The starting design is a 94-residue minibinder that lays its first and third helices against an ASCH domain protein from the Parcubacteria group.

Target sequence: MCDPQGLTPSGVAIYFTKIEKKCQPEHFKKILNGEKNFELRLADWQCQPGDILILREWDPETKDYTGRQIEKEVGYILKTKNITFFSKADAEKYGYQVIGFK

Starting binder sequence: GLSEKEKRENAMFARFALAMFKLAKKLAEEFEKKGLSRKEFERRFKRRGREIIASFLKESKKKGIKLSENNLKLFQEEVLELGEEYLDEIEAEQ

The predicted pose of the binder on its target:
């Protein structure tokens, strides 16, 4: 059985990845119920349209995963580095990215 | 892949998101120069943000592009949170 990550007979590799990210309960709830269809994150990691974000609900009060998760396909990515206006060191270095879900 | 409808929707949201970041940048610069209090930063961001949301919703209806008001409001809230974190850093340095 061919892995979609590059074992196709046509010689065209199609590679999409699954990326796990912690998601605080308040945002997780809104994504789960359809109110929120994006993620705004520091752009110190990469993804591309077609990737799957595995959002694992993580409660900062208990410092543990709740056991809930949801998978969302990346639809588009907006990078903000060249429009940077926050002086926080990581934000200056990386910028932010807006990841819109399909 | 994405339909032409989905591409138009994504493009409009991206334009909206950029407008919100630019608003936050402008007000954060005014705060850093001490021309704005934290309270006034929040007040102006919320007021101008509502105007931007209304403008994009009007444009979306005119063009037949689906744009969720709730999604726009939630994005505005998240950008405000980032802006307030930045103001916290400035105040800690002063």

Every structure and binding outcome described here comes from prediction, and none from measurement.

On the binder's first helix, Phe13, Leu18 and Phe21 cover a hydrophobic target surface that includes Phe38, Leu40, Leu78 and Val98. From the third helix, Phe75 joins them at target Phe38 and Val98, while Leu82 meets target Leu40, Phe86 and Tyr96. Polar contacts flank this patch: binder Glu78 forms a salt bridge with target Lys36, and binder Asn71 and Glu89 hydrogen-bond to the target backbone at Asn37 and Lys88, respectively. Each round mutates the running best, initially this design.

## Round 1: positions 75, 78 and 79

With glycine in place of Phe75, isoleucine in place of Glu78 and tyrosine in place of Val79, predicted affinity falls sharply. No reliable pose emerges. Glycine removes the ring that lay against target Phe38 and Val98, and isoleucine cannot pair with target Lys36, so either loss could contribute. The starting design is kept.

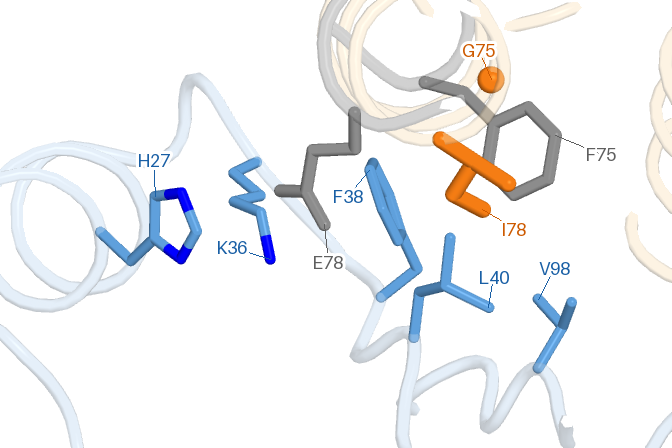
Binder Ile78 and Gly75 overlaid on the earlier pose near target Lys36, Phe38 and Val98, with old side chains gray, new ones orange and target residues blue. Each close-up shows one of several predicted models, with close polar atoms joined by dashes; only those that persist from model to model count as bonds in the text.

## Round 2: positions 75 and 82

Predicted affinity falls with isoleucine in place of Phe75 and methionine in place of Leu82. Both reach the same target residues as before, although binder Phe21 loses target Val98 and binder Ala14 gains target Leu78. Side-chain shape may matter here as well as hydrophobicity. Neither mutation is retained.

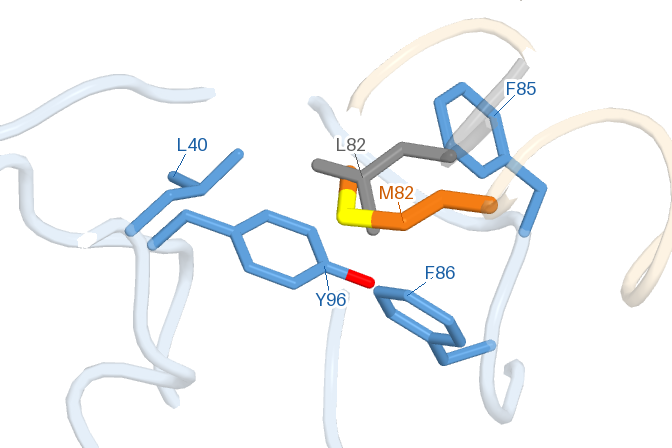
Methionine in place of binder Leu82, beside target Leu40, Phe86 and Tyr96.

## Round 3: positions 14, 18 and 75

This round puts glutamate in place of Ala14, methionine in place of Leu18 and lysine in place of Phe75, and predicted affinity falls steeply. The variant cannot be placed with confidence and is dropped. A plausible cause is the cost of burying new charges near target Leu78, Phe38 and Val98.

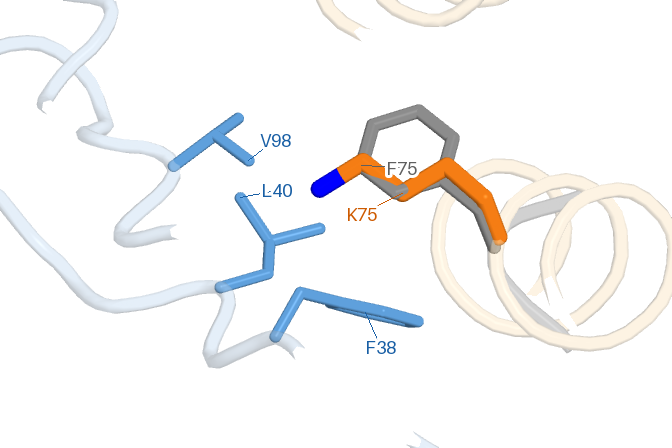
Lysine in place of binder Phe75, overlaid on the earlier pose near target Phe38 and Val98.

## Round 4: positions 14 and 75

With serine in place of Ala14 and leucine in place of Phe75, predicted affinity rises. Ser14 only grazes target Tyr76 and Leu78, and Leu75 keeps target Phe38 but gives up Val98. Binder Phe21 also loses target Val98, and binder Leu74 loses target Glu35. These contacts do not explain the gain, but both mutations enter the running best.

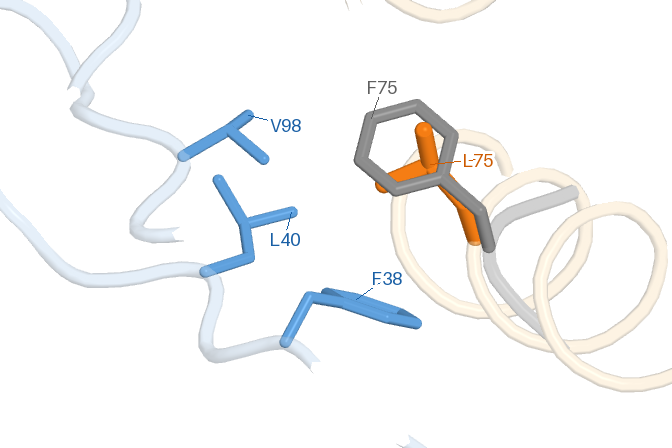
Leucine in place of binder Phe75, with target Phe38, Leu40 and Val98.

## Round 5: positions 21, 71 and 79

Methionine in place of Phe21, leucine in place of Asn71 and arginine in place of Val79 bring a large fall in predicted affinity. Without a trustworthy pose, the causes can only be inferred. Methionine lacks the ring that met target Leu40, Thr80, Phe86 and Tyr96, leucine's side chain cannot hydrogen-bond to target Asn37, and arginine brings charge near target Leu40. All are discarded.

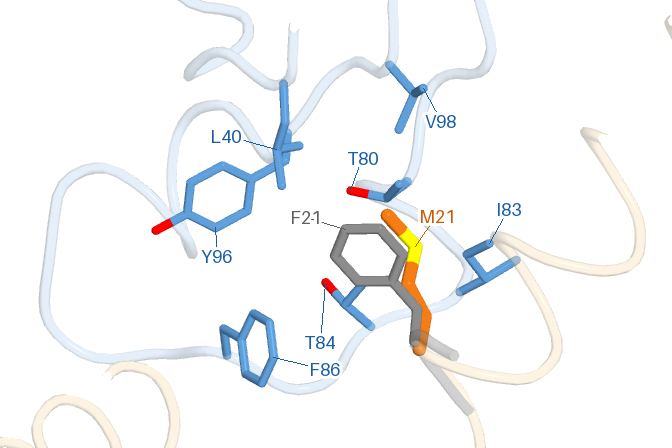
Methionine in place of binder Phe21, set on the earlier pose among target Leu40, Thr80, Phe86 and Tyr96.

## Round 6: positions 2 and 78

Given phenylalanine in place of Leu2 and tyrosine in place of Glu78, predicted affinity falls sharply. Yet contacts grow: Phe2 adds target Gly75, while Tyr78 hydrogen-bonds to target His27 and Lys36 and reaches Leu40. The lost salt bridge to target Lys36 may outweigh these additions, though the two mutations are not tested separately. The running best stands.

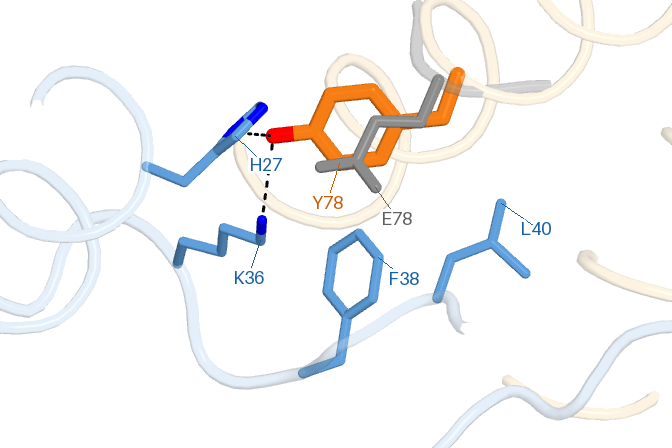
Tyrosine in place of binder Glu78, with target His27, Lys36, Phe38 and Leu40.

## Round 7: positions 21, 25 and 82

Predicted affinity falls a long way with asparagine in place of Phe21, valine in place of Lys25 and phenylalanine in place of Leu82. The pose is uncertain. Small, polar asparagine probably fills the hydrophobic site around target Leu40 poorly, and valine may not reach target Phe85 as the long lysine did. The variant is set aside.

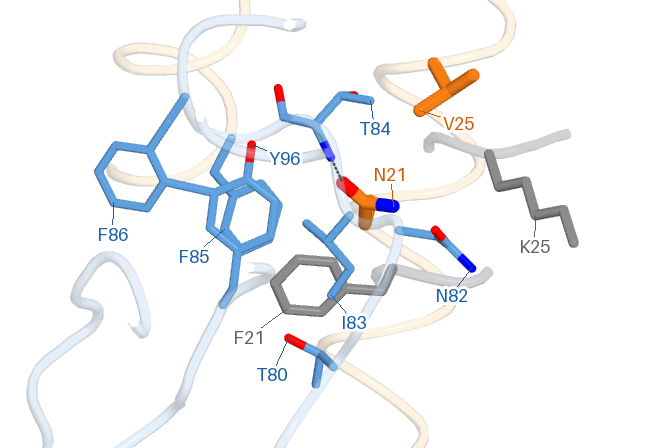
Asparagine and valine in place of binder Phe21 and Lys25, near target Thr80, Ile83, Phe85 and Phe86.

## Round 8: positions 13 and 29

The next variant has isoleucine in place of Phe13 and lysine in place of Glu29, and its predicted affinity falls steeply. Phe13 rested on target Phe38 and Tyr76, whereas isoleucine merely brushes Tyr76. Binder Leu2 and Asn71 also lose their packing against target Lys102 and Asn37. Position 29 makes no lasting contact in either form, so the missing ring is the likelier cause. Neither mutation is kept.

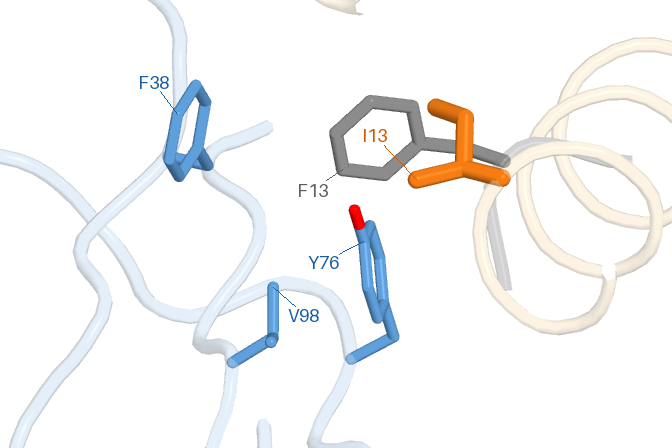
Isoleucine in place of binder Phe13, with target Phe38, Tyr76 and Val98.

## Round 9: positions 13 and 82

With tyrosine in place of Phe13 and phenylalanine in place of Leu82, predicted affinity again falls sharply. No dependable pose is found, and the pair is rejected. Phe82, shared with round 7, may be too bulky for the space by target Leu40, Phe86 and Tyr96, but tyrosine's added hydroxyl could also be responsible.

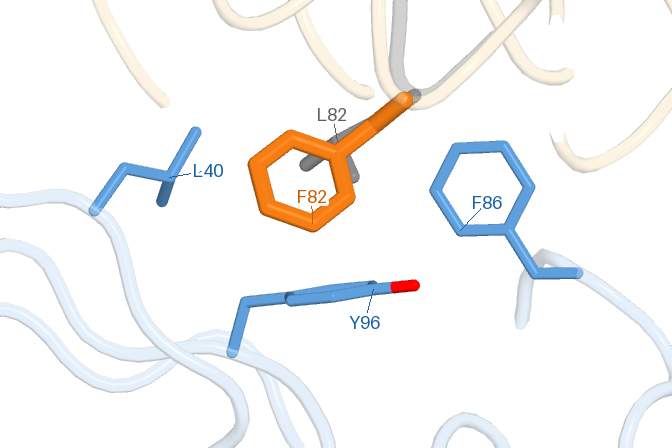
Phenylalanine in place of binder Leu82, near target Leu40, Phe86 and Tyr96.

## Round 10: positions 17, 21 and 86

Lysine in place of Ala17, aspartate in place of Phe21 and arginine in place of Tyr86 produce a large fall in predicted affinity. The binder has no convincing placement. All three put charge where the old residues faced hydrophobic target side chains, including Leu78, Leu40 and Phe86, which probably makes burial costly. The round 4 design remains the running best.

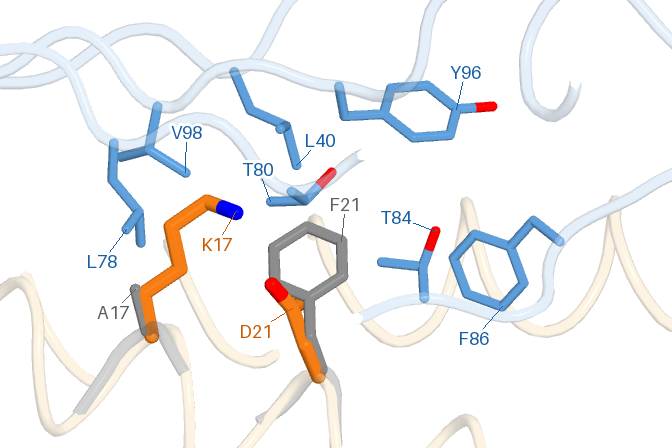
Binder Asp21 and Lys17 superposed on the earlier pose, with target Leu40, Leu78, Thr80 and Val98.

## Round 11: positions 70 and 75

This round places threonine in place of Asn70 and phenylalanine in place of Leu75, and predicted affinity rises. Thr70 settles against target Glu35, which asparagine hardly reached, and the restored ring spans target Phe38 and Val98. Binder Phe21 regains target Val98, binder Leu74 regains target Glu35, and binder Glu89 forms a salt bridge with target Lys88. Fuller packing plausibly explains the rise, and both mutations are carried forward alongside Ser14.

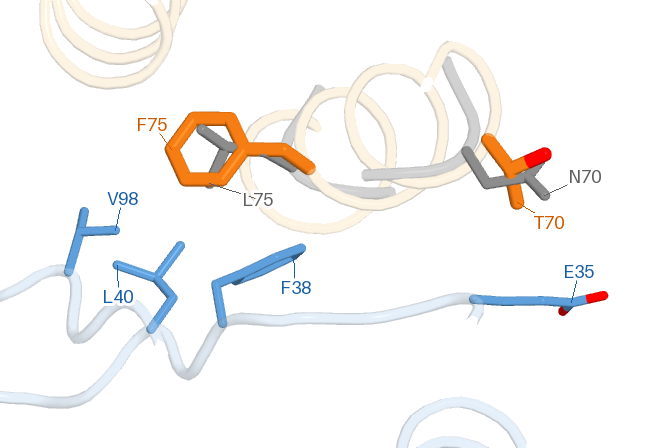
Phenylalanine and threonine in place of binder Leu75 and Asn70, with target Glu35, Phe38 and Val98.

## Round 12: positions 21 and 78

Predicted affinity falls steeply with glutamate in place of Phe21 and leucine in place of Glu78. The complex cannot be modelled reliably, but the chemistry looks mismatched at both sites. A charge replaces the ring against target Leu40 and Val98, while a hydrocarbon replaces the polar partner of target His27 and Lys36. Both mutations are dropped.

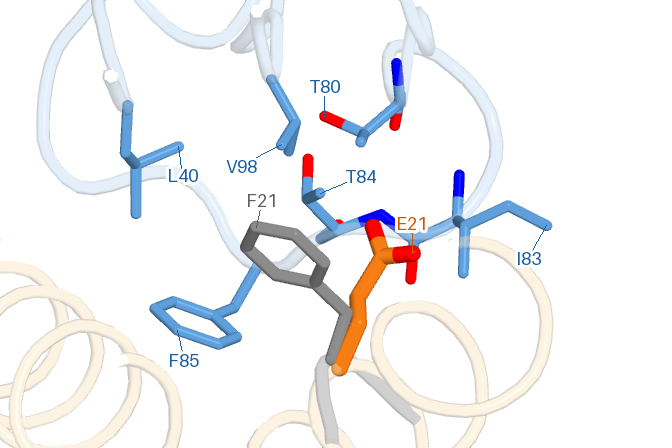
Glutamate in place of binder Phe21, laid on the earlier pose near target Leu40, Thr80 and Val98.

## Round 13: positions 77 and 89

With glutamine in place of Glu77 and isoleucine in place of Glu89, predicted affinity falls. Position 77 has no stable target contact before or after. Ile89 still touches target Lys88 but forfeits the salt bridge and backbone hydrogen bond, which probably accounts for some of the fall. Binder Ala24 and Glu78 also lose packing with target Phe85 and His27. The running best is unchanged.

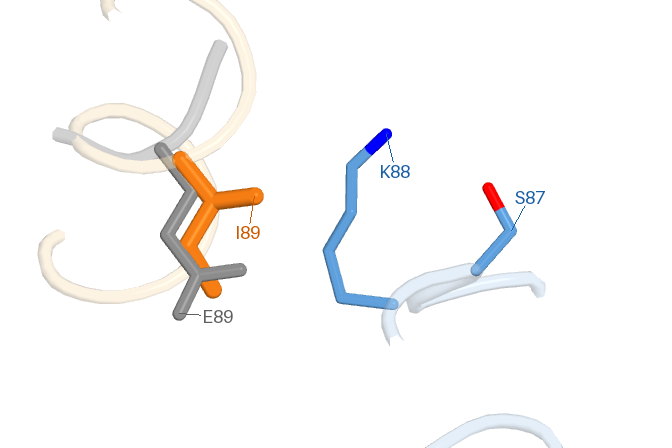
Isoleucine in place of binder Glu89, beside target Ser87 and Lys88.

## Round 14: positions 14, 78 and 86

For glutamate in place of Ser14 and phenylalanine in place of both Glu78 and Tyr86, the fall in predicted affinity is large. No credible pose results, and the variant is discarded. Like every earlier replacement of Glu78, it removes the charge that pairs with target Lys36. Glutamate near target Leu78 may add to the cost, and the effect of losing the tyrosine hydroxyl cannot be separated.

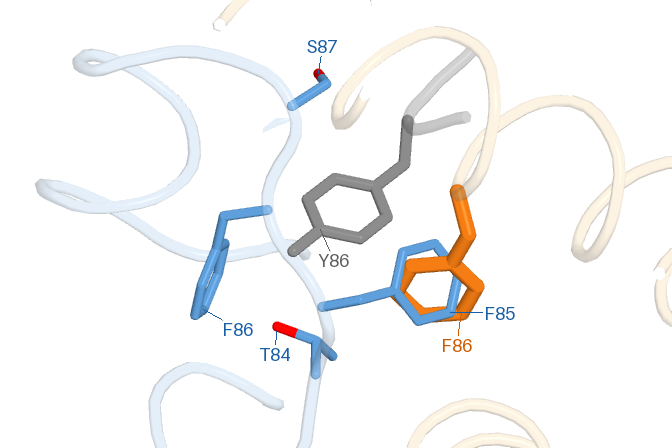
Phenylalanine in place of binder Tyr86, overlaid on the earlier pose by target Phe85, Phe86 and Ser87.

## Round 15: positions 26, 74 and 83

With glutamate in place of Lys26, isoleucine in place of Leu74 and threonine in place of Gly83, predicted affinity rises. Direct contacts change little: Glu26 stays off the interface, Ile74 keeps target Lys30, Glu35, Lys36 and Phe38, and Thr83 skims target Phe85 and Phe86. Elsewhere, binder Glu77 gains a salt bridge to target Lys30, and target Ile83 gains binder Phe21 while losing binder Lys22. Replacing a flexible glycine may also steady the helix. All three mutations join the running best.

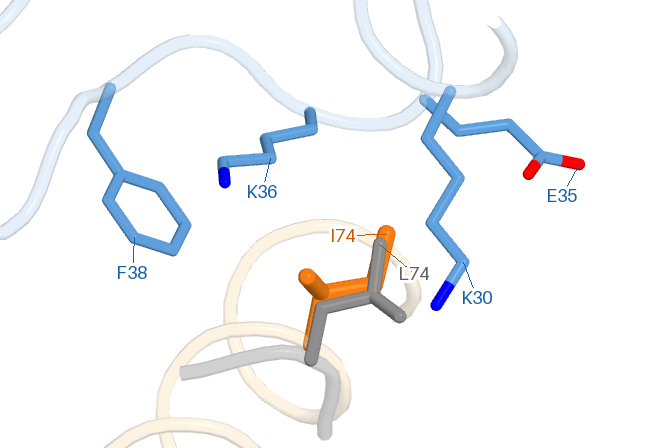
Isoleucine in place of binder Leu74, among target Lys30, Glu35, Lys36 and Phe38.

## Round 16: positions 24 and 79

Glycine in place of Ala24 and isoleucine in place of Val79 leave predicted affinity about level. Binder positions 24 and 28 loosen from target Phe85, and binder Phe21 loses target Leu40, which Ile79, like valine, only grazes. New polar contacts to target His27, Glu35 and Lys88 may compensate. The mutations are not adopted.

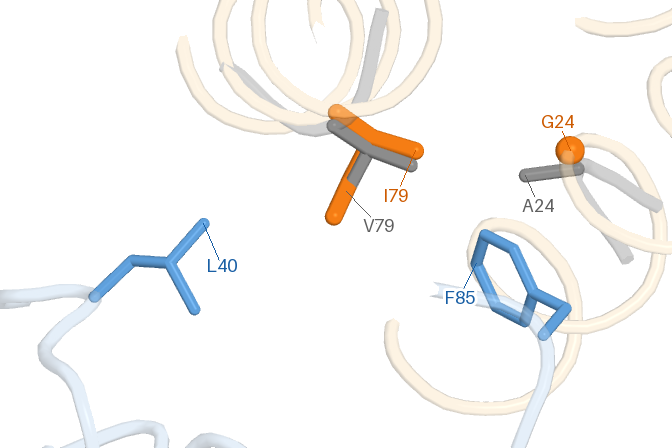
Glycine and isoleucine in place of binder Ala24 and Val79, with target Leu40 and Phe85.

## Round 17: positions 75, 81 and 86

When the binder carries leucine in place of Phe75, aspartate in place of Glu81 and arginine in place of Tyr86, predicted affinity falls. Leu75 again misses target Val98, and Asp81 loses a faint contact with target His27. Arg86 keeps target Phe85 and Phe86 and adds a hydrogen bond to the backbone of the former. That apparently fails to offset the losses, which extend to binder Leu18 against target Leu78 and the salt bridge from binder Glu77 to target Lys30. The variant is rejected.

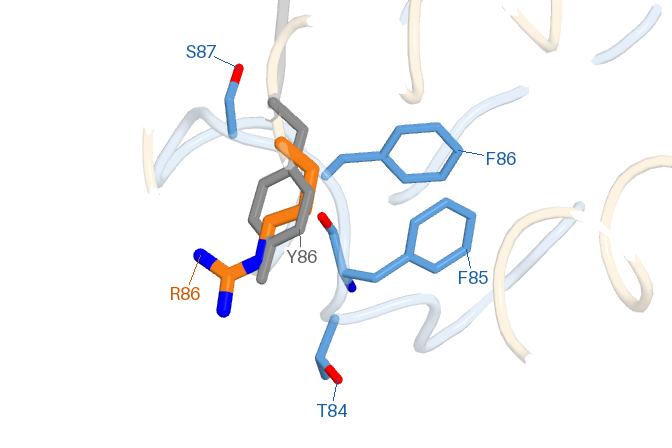
Arginine in place of binder Tyr86, near target Phe85, Phe86 and Ser87.

## The resulting design and the target's preferences

The best design overall is that of round 15, with a confidently modelled interface and a predicted affinity far above the start. It differs from the start by Ser14, Glu26, Thr70, Ile74 and Thr83.

Final binder sequence: GLSEKEKRENAMFSRFALAMFKLAKELAEEFEKKGLSRKEFERRFKRRGREIIASFLKESKKKGIKLSETNLKIFQEEVLELTEEYLDEIEAEQ

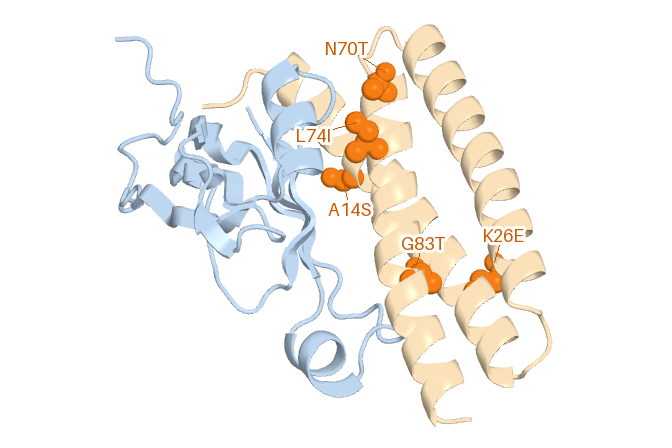
The whole final complex, with the target pale blue, the binder pale orange and side chains that differ from the start as orange spheres.

The predictions favor a hydrophobic centre built on binder Phe13 against target Phe38 and Tyr76, binder Phe21 against target Leu40, Ile83 and Val98, and binder Leu82 against target Phe86 and Tyr96. Binder position 75 suits a large hydrophobic residue: phenylalanine reaches both target Phe38 and Val98, although leucine also appears in one improved design. Around this centre, they favor binder Asn71 at the backbone of target Asn37, and glutamates at binder positions 77, 78 and 89, within reach of target Lys30, Lys36 and Lys88.

Because mutations always arrive in groups, these assignments remain inferences. The predictions argue against charge in the hydrophobic patch, against removing the rings at binder positions 13 and 21, and against replacing binder Glu78 or enlarging binder Leu82. They favor keeping those anchors and making modest changes around them, such as serine at binder position 14, threonine at 70 and 83, and isoleucine at 74.